The target was the flagellar biosynthesis protein FlhA from Eubacteriales.

Target sequence: MLTIILIIQEGVSIRDMVTILETLADYAGIVRDPDILTEYVRQALYRTITQKFIGDNKGKVLTLDNELEKEIMDNVQQTEHGSYLSLAPEKTQRIFANLMNEIERVSSLGVTPIVLTSPVVRIYFKRLTEQIMPDLVVLSYNELDSRVEIQSLGVVSG

Starting minibinder: SYLAIIKKAEKAFERVIKAVQKSYKKDDGDDEKNKKALKKLIKFFRDIFREIMRKFFARIKKSDSQ

In silico complex, binder last:
């Protein structure tokens, strides 16, 4: 809910507003979790998301190493109330330390930090990092316009 | 035109509400839990639609004043 409202408040085109509602109409009977509905909306708004976040960065992002992506997915636990990422505290602390190091490095180069993940990992990584960095921009590959060239400036390991 | 876009948005919102209501009618769960969950989800969509309509009308007023 609030994430979709924030997208609208930050300024989207009139056509994007229709796209939001049409996407919700397509999935509202299938998905009851507002966070998952938001992921579908973000995917449908890929041009707007790409223009907003990638244009100024010239496509320069941080990525997650493959082992970290796999570990996140392997530790998602399904419950009757939804899906949750559960990691050992030591692992979480190591991820945060490695992330902070990469963020400091790219910031020193004058690049606004953006983390690019696989589509299935994005929401879990965002939830994990929100605890220490609520403003960190986390994007997924399916939220990018295919015409934009992406360059990884660094890899965050677990 | 703005009027055509507004009507398209209204039709999409009607589709959202109908889809949610239909989904909950098919659910075999607790009726009171379903009613509460339905109310919350309808509010979620209504808040989104209200914000969208507010932005539409703000843009129309801006265009008319110029």
């Amino acid at each position: 809910m609030l994430t979709i409202i924030l997208i609208i408040q930050e300024g989207v085109s009139i056509r994007d507003m229709v796209t939001i509602l049409e996407t919700l109409a397509d999935y509202a009977g299938i998905v009851r979790d507002p966070d998952i509905l938001t992921e579908y909306v973000r995917q449908a708004l890929y041009r707007t998301i790409t223009q907003k976040f990638i244009g100024d960065n010239k496509g320069k992002v941080l990525t997650l190493d493959n082992e970290l992506e796999k570990e996140i997915m392997d530790n998602v636990q399904q419950t009757e109330h939804g899906s949750y990422l559960s990691l050992a505290p030591e692992k979480t602390q190591r991820i945060f330390a490695n992330l902070m190091n990469e963020i400091e490095r790219v910031s020193s180069l004058g690049v606004t930090p953006i983390v690019l993940t696989s589509p299935v990992v994005r929401i879990y990584f965002k939830r994990l990092t929100e605890q220490i960095m609520p403003d960190l921009v986390v994007l997924s590959y399916n939220e990018l316009d295919s015409r934009v060239e992406i360059q990884s400036l660094g890899v965050v390991s677990g | 035109s703005y009027l055509a876009i507004i009507k398209k948005a209204e039709k999409a919102f009607e589709r959202v509400i109908k889809a949610v209501q239909k989904s909950y009618k098919k659910d075999d769960g607790d009726d009171e839990k379903n009613k509460k969950a339905l109310k919350k989800l309808i509010k979620f969509f209504r808040d989104i639609f209200r914000e969208i309509m507010r932005k539409f009308f703000a843009r129309i007023k801006k265009s008319d004043s110029q």

Every structure and binding effect described here was predicted by computation, and none was measured.

The first trial put histidine in place of binder Arg15, which lay against target Ala25 from helix 1 and formed a salt bridge with target Asp26. The predicted effect on binding was detrimental. No reliable binding mode emerged, perhaps because histidine is shorter and mostly uncharged, a poor partner for aspartate. The starting design remained the reference, the best so far, which only an improvement would replace.

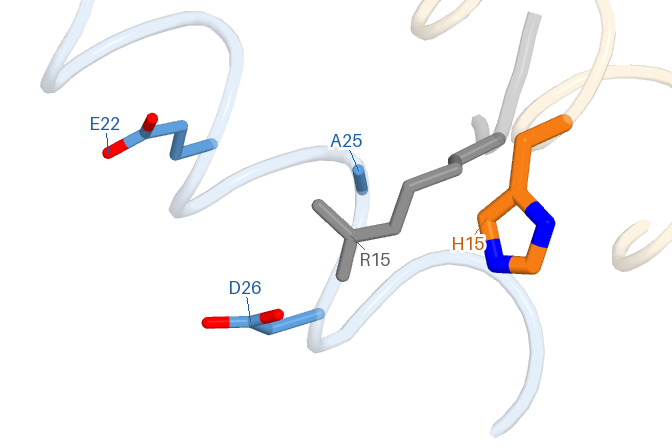
Histidine (orange) in place of binder Arg15 (gray), with target Glu22, Ala25 and Asp26 (blue). Throughout, dashed lines are the polar contacts of just the one model drawn; the text goes by what most predictions agree on, which may be fewer bonds.

The second trial made two swaps in binder helix 2: isoleucine in place of Phe45, which touched target Leu24, Ala28 and Leu37, and tyrosine in place of Phe56, which touched target Ile14 and Met17. Set against the reference, the variant was indistinguishable in predicted binding and was not kept. Ile45 only grazed target Ala28, Tyr56 only grazed the old partners, and binder Ile48 lost target Ile5. The contacts did not explain why this thinner packing was tolerated.

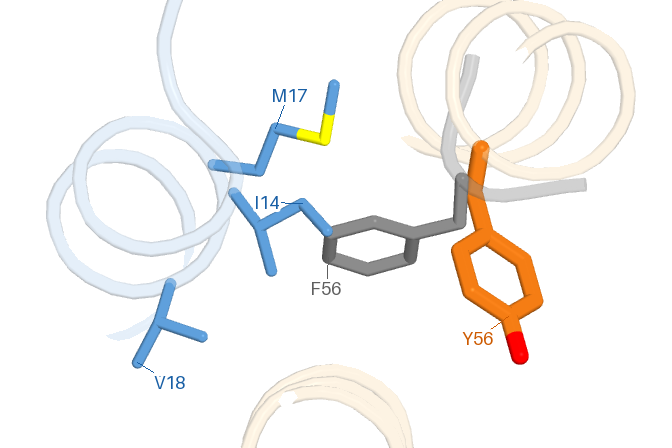
Tyrosine in place of binder Phe56, with target Ile14, Met17 and Val18.

Next came tyrosine in place of binder Val16, a helix 1 residue resting on target Leu24 and Ala25. With this swap, the binder was predicted to hold the target more loosely. The complex could not be modelled with confidence, and the phenol ring was probably too bulky for a space that suited valine.

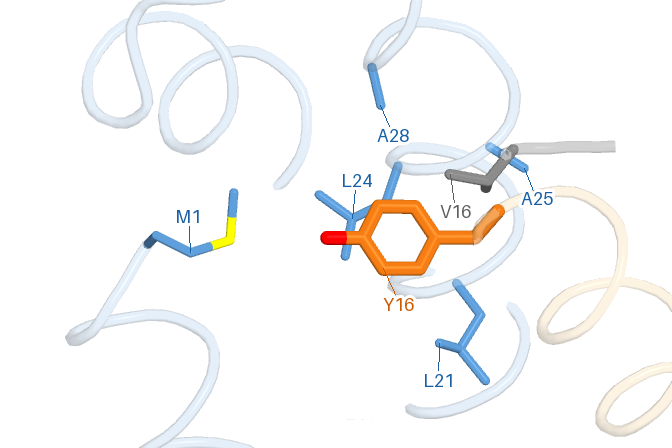
Tyrosine in place of binder Val16, with target Leu21, Leu24, Ala25 and Ala28.

The fourth trial put isoleucine in place of binder Arg15, the partner of target Ala25 and Asp26. In this variant, the computed interaction was disfavoured. As with histidine, the binder's placement became uncertain, suggesting that a short, branched hydrocarbon could not stand in for arginine's reach and charge.

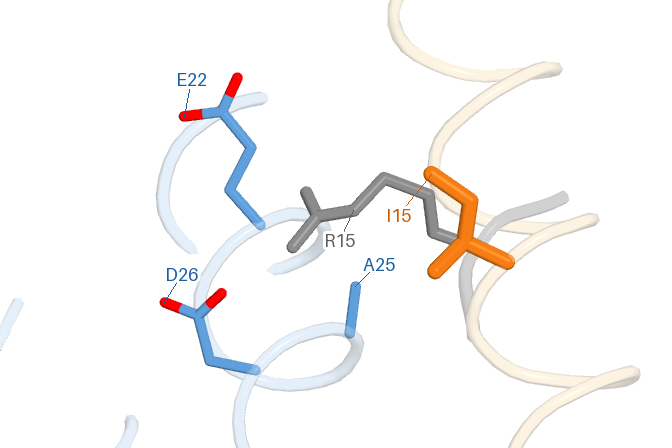
Isoleucine in place of binder Arg15, with target Glu22, Ala25 and Asp26.

The fifth trial put alanine in place of binder Ser63, near the end of helix 2 and without any persistent target contact. The variant was expected to bind more tightly than the reference, and took over that role. Ala63 made no lasting contact either, so the interface offered no explanation. Alanine favours helices more than serine does, and may have steadied the fold.

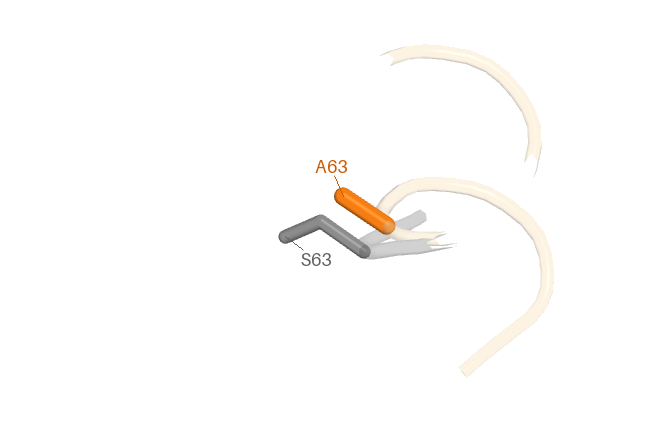
Alanine in place of binder Ser63, with no target residue near enough to be drawn.

The sixth trial combined valine in place of binder Arg15, beside target Ala25 and Asp26, with lysine in place of binder Phe49, which met target Leu21 from helix 2. The predicted effect was strongly detrimental, and no convincing complex formed. Losing a salt bridge and pushing a charge against leucine could both have hurt, but their shares could not be separated.

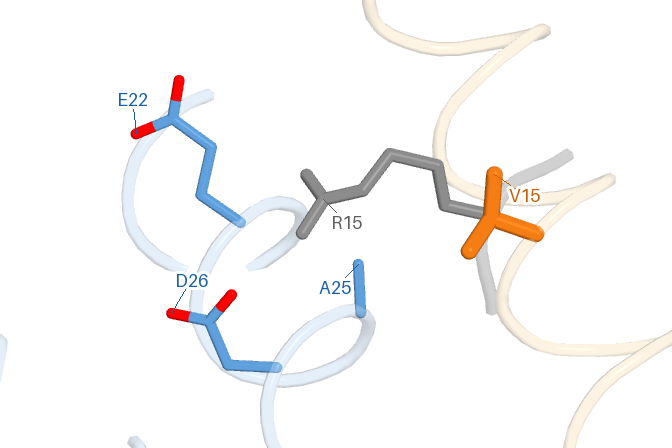
Valine in place of binder Arg15, with target Glu22, Ala25 and Asp26.

Then came asparagine in place of binder Ser23, which met a target loop from helix 1, touching Gly29 and forming hydrogen bonds with Arg32. Against the reference, its computed binding was inferior. Asn23 kept those interactions and added a hydrogen bond to the backbone of target Gly29, so the contacts did not account for the decline.

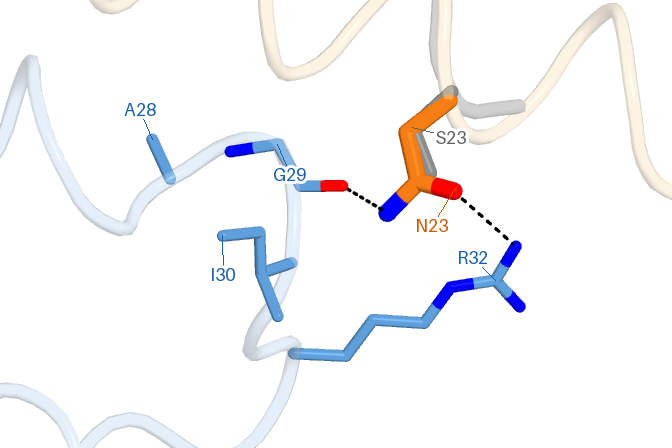
Asparagine in place of binder Ser23, with target Ala28, Gly29, Ile30 and Arg32.

The eighth trial put glutamine in place of binder Tyr24, which lay against target Arg32, and leucine in place of binder Phe44, which lay against target Pro34. With both swaps, the binder was predicted to hold far more loosely, and it had no dependable placement. Aromatic rings offer broad faces to arginine and proline, and removing them may have loosened this end of the interface, though neither swap was tested alone.

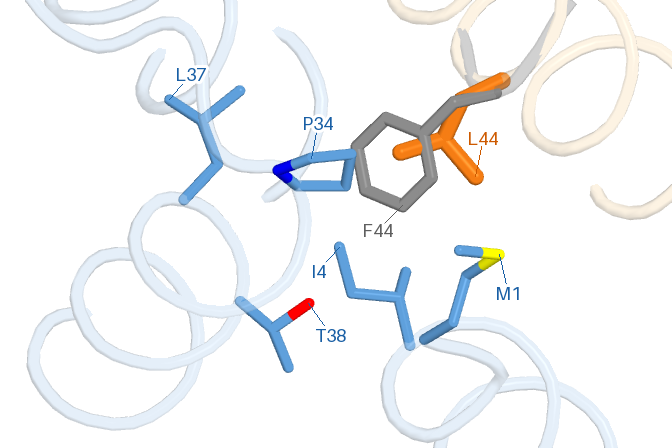
Leucine in place of binder Phe44, with target Met1, Ile4, Pro34, Leu37 and Thr38.

The ninth trial put methionine in place of binder Phe45, over target Leu24, Ala28 and Leu37. The modelled interaction was strongly disfavoured. Met45 found no stable partner, while binder Ala12 lost target Glu22 and binder Ala19 lost target Ala28. A flexible chain may have seated the helices poorly. Loss of the ring seemed an incomplete explanation, since the stiffer isoleucine had been tolerated here alongside Tyr56.

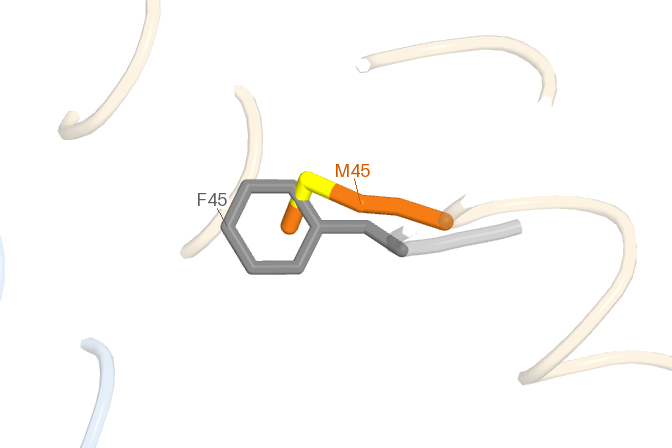
Methionine in place of binder Phe45, with the old binder laid onto the new pose and no target residue near enough to be drawn.

The tenth trial put glutamine in place of binder Arg59, which reached from helix 2 to hydrogen-bond with the backbone of target Val12 and touch target Ser13 and Ile14. The variant was expected to bind about as tightly as the reference, so arginine stayed. Gln59 kept the hydrogen bond and the Ile14 contact, suggesting that a long hydrogen-bonding side chain could serve without a charge.

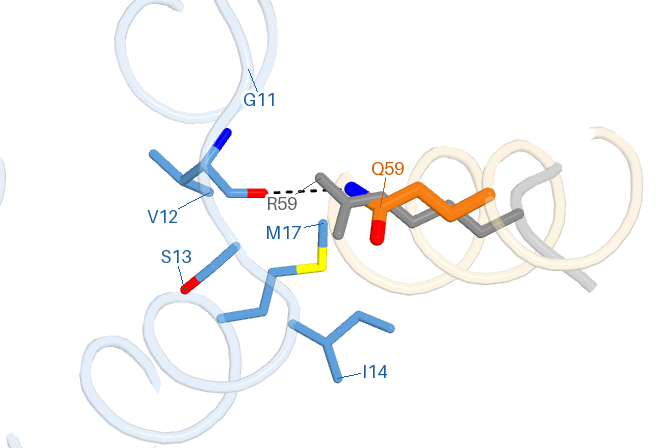
Glutamine in place of binder Arg59, with target Val12, Ser13, Ile14 and Met17.

Next was proline in place of binder Ala12, which faced target Leu21 and Glu22 from the middle of helix 1. The effect on predicted binding was severely detrimental. No trustworthy bound arrangement appeared, most likely because proline lacks the backbone amide hydrogen that a helix needs and distorted this one.

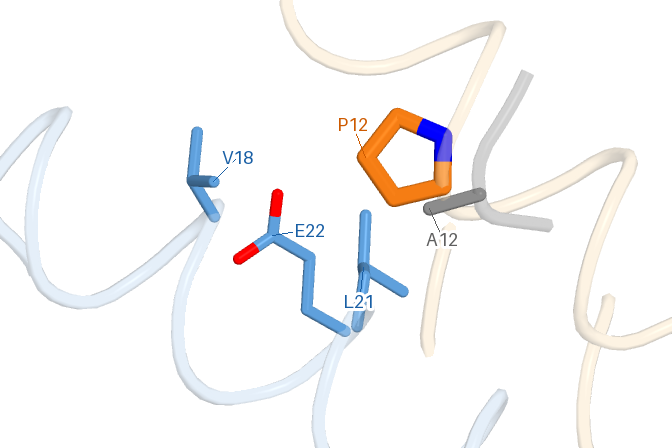
Proline in place of binder Ala12, with target Val18, Leu21 and Glu22.

The twelfth trial put leucine in place of the same Ala12, opposite target Leu21 and Glu22. Its predicted binding proved far superior, and the reference now carried Leu12 with Ala63. Leucine touched the same partners, probably filling the space over target Leu21 more fully while preserving the helix. The gain came even though binder Arg15 lost its salt bridge to target Asp26 and binder Arg59 lost target Ser13.

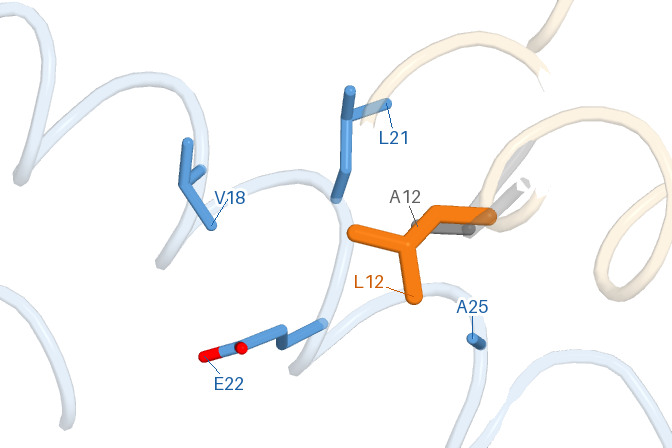
Leucine in place of binder Ala12, with target Val18, Leu21, Glu22 and Ala25.

The thirteenth trial put glutamine in place of binder Glu51, a helix 2 residue against target Ile8 and Gln9. With this swap, the modelled binder held the target more loosely. Gln51 touched target Ile5 and Ile8 but no longer Gln9, and binder Ala19 lost target Ala28. These small shifts gave no clear reason for the result.

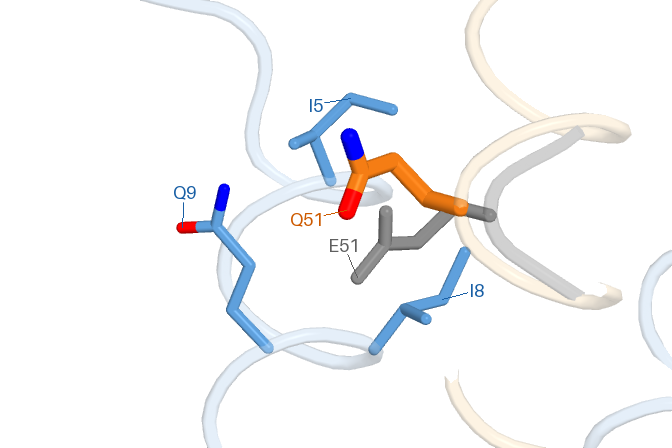
Glutamine in place of binder Glu51, with target Ile5, Ile8 and Gln9.

The fourteenth trial paired leucine in place of binder Ala9, which only brushed target Leu21, with glutamate in place of binder Lys55, which touched target Ile8, Gln9 and Met17. The predicted interaction was favoured, and both swaps entered the reference. Leu9 reached target Met17, Val18 and Leu21, while Glu55 kept only Met17. Binder Leu12 gained target Val18, and binder Glu51 gained target Ile5 and a hydrogen bond to target Gln9. Meanwhile binder Tyr2 left target Ile14, binder Val20 left target Ala28, and binder Lys8 lost its salt bridge to target Glu22. Better coverage of the hydrophobic target helix was a plausible cause, but neither swap could be credited alone.

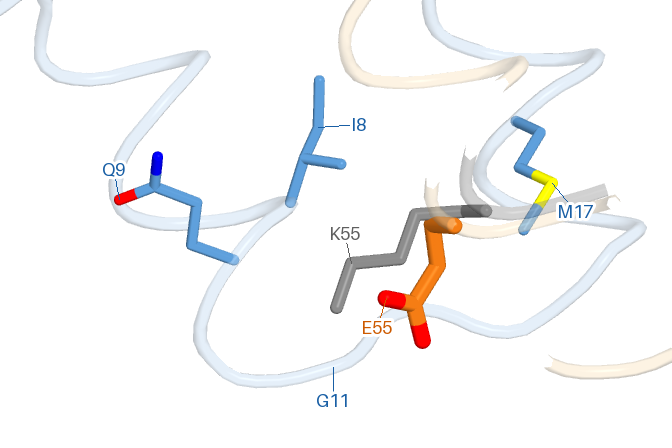
Glutamate in place of binder Lys55, with target Ile8, Gln9, Gly11 and Met17.

Then came valine in place of binder Ile52, which sat among target Ile8, Met17, Ile20 and Leu21. The variant was expected to bind about as tightly as the reference, and isoleucine stayed. Val52 retained only Met17, so a smaller branched hydrophobe apparently sufficed despite its shorter reach.

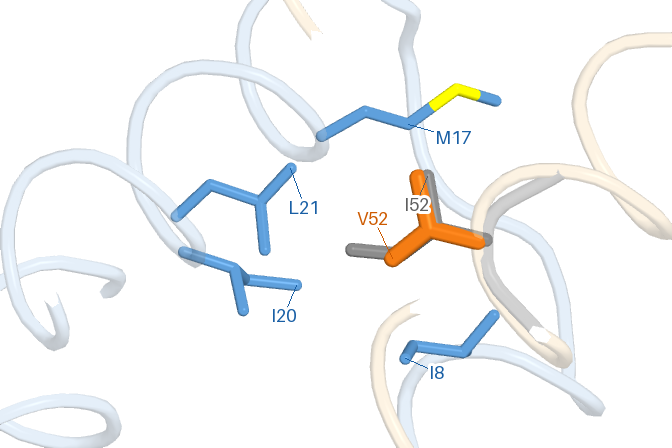
Valine in place of binder Ile52, with target Ile8, Met17, Ile20 and Leu21.

The sixteenth trial put glycine in place of binder Ala19, which rested on target Ala28 from helix 1. The computed effect was neutral, and the swap was not kept. Gly19 just skimmed target Ala28 and Gly29, and a salt bridge appeared between binder Lys33 and target Glu80. The methyl group may have mattered little, or the new pairing may have offset its loss.

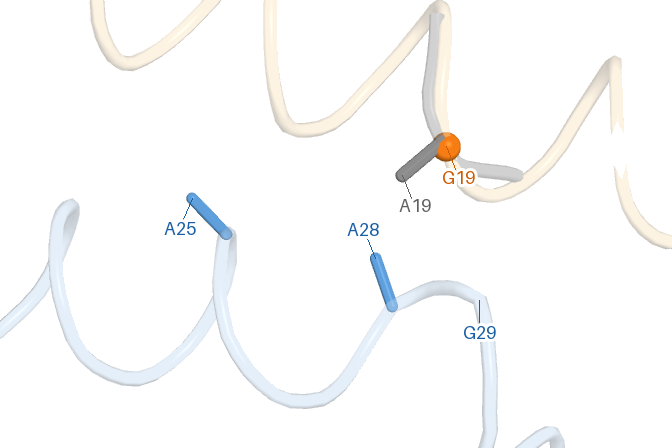
Glycine in place of binder Ala19, with target Ala25, Ala28 and Gly29.

The seventeenth trial put alanine in place of binder Glu51, which by then touched target Ile5, Ile8 and Gln9 and hydrogen-bonded to that glutamine. Set against the reference, its predicted binding was indistinguishable, so glutamate stayed. Ala51 kept only the isoleucines, and binder Lys33 again paired with target Glu80. Neither the charge nor the Gln9 contact seemed essential in this background, leaving the earlier glutamine result unexplained.

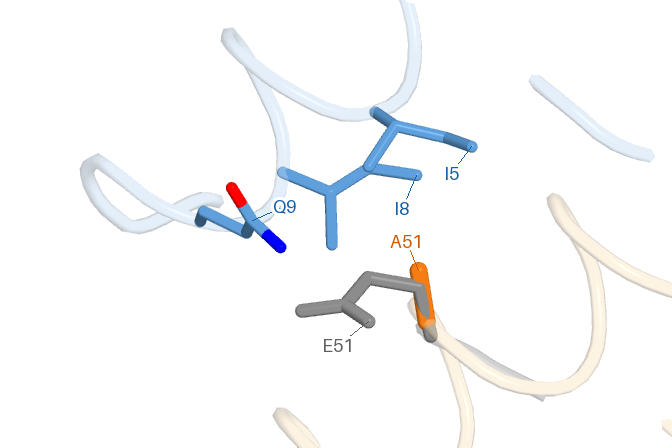
Alanine in place of binder Glu51, with target Ile5, Ile8 and Gln9.

Next came leucine in place of binder Phe49, the neighbour of target Leu21. With this swap, the binder was predicted to bind more loosely. Leu49 scarcely reached Leu21, and binder Glu51 lost its packing against target Gln9, although binder Val20 regained target Ala28. Hydrophobic character was probably not enough without the ring's reach.

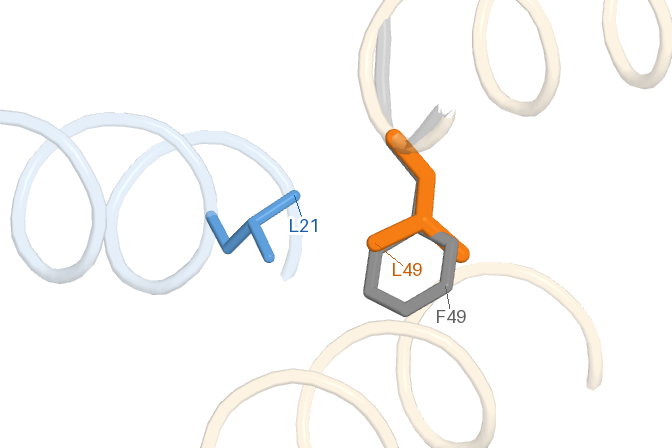
Leucine in place of binder Phe49, with target Leu21.

The nineteenth trial put glutamate in place of binder Lys8, in light contact with target Val18 and Glu22, and arginine in place of binder Val16, on target Leu24 and Ala25. The computed interaction was strongly disfavoured, with no well-defined complex. Glutamate may have repelled target Glu22, and arginine may have crowded the spot where tyrosine had fared poorly, but the two effects were not isolated.

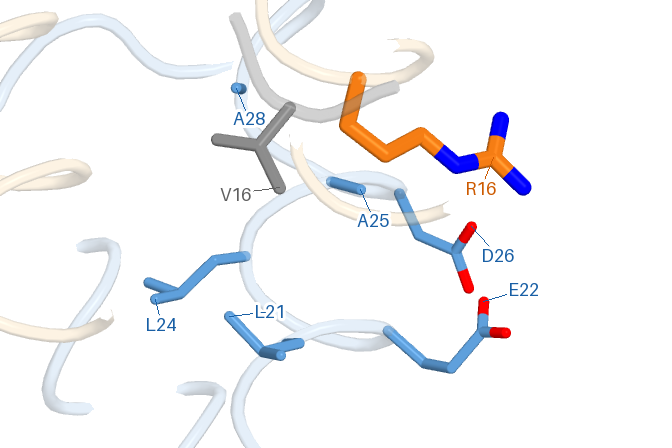
Arginine in place of binder Val16, with target Leu21, Glu22, Leu24, Ala25, Asp26 and Ala28.

The best design overall came from the fourteenth trial and carried Leu9, Leu12, Glu55 and Ala63. It was predicted to bind far better than the start, through a confidently modelled interface in which binder Arg15 again formed its salt bridge with target Asp26.

Final sequence: SYLAIIKKLEKLFERVIKAVQKSYKKDDGDDEKNKKALKKLIKFFRDIFREIMREFFARIKKADSQ

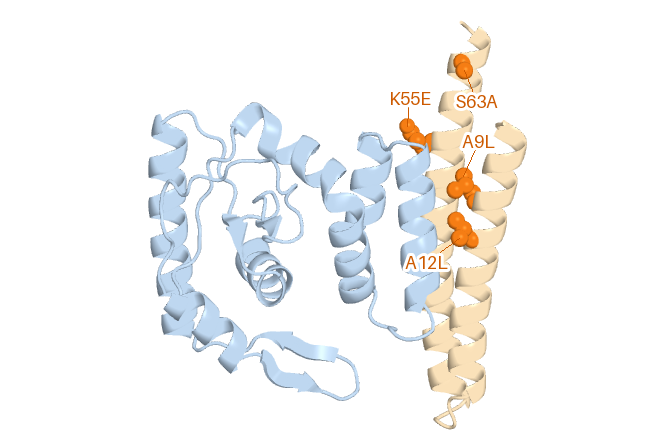
The final complex, with the target pale blue, the binder pale orange and the side chains that differ from the start as orange spheres.

For this target, the predictions favoured two intact helices covering the hydrophobic surface around its Met17, Val18, Leu21 and Leu24. On binder helix 1, that meant leucine at 12, the largest single gain, a compact valine at 16, and leucine at 9, tested only together with Glu55. On helix 2, it meant phenylalanine at 49, supported by hydrophobic side chains at 44, 45, 48, 52 and 56, with alanine at 63 away from the interface. Around this core, the predictions favoured binder Arg15 near target Asp26, binder Ser23, Tyr24 and Asp27 around target Arg32, and a long hydrogen-bond donor at binder position 59 for the backbone of target Val12.

Binder positions 19, 51 and 52 tolerated smaller residues without predicted gain. The binder swaps to avoid were proline at 12, bulky residues at 16, shorter uncharged ones at 15, asparagine at 23, methionine at 45, leucine at 49, glutamine at 51, and the joint removal of the rings at 24 and 44.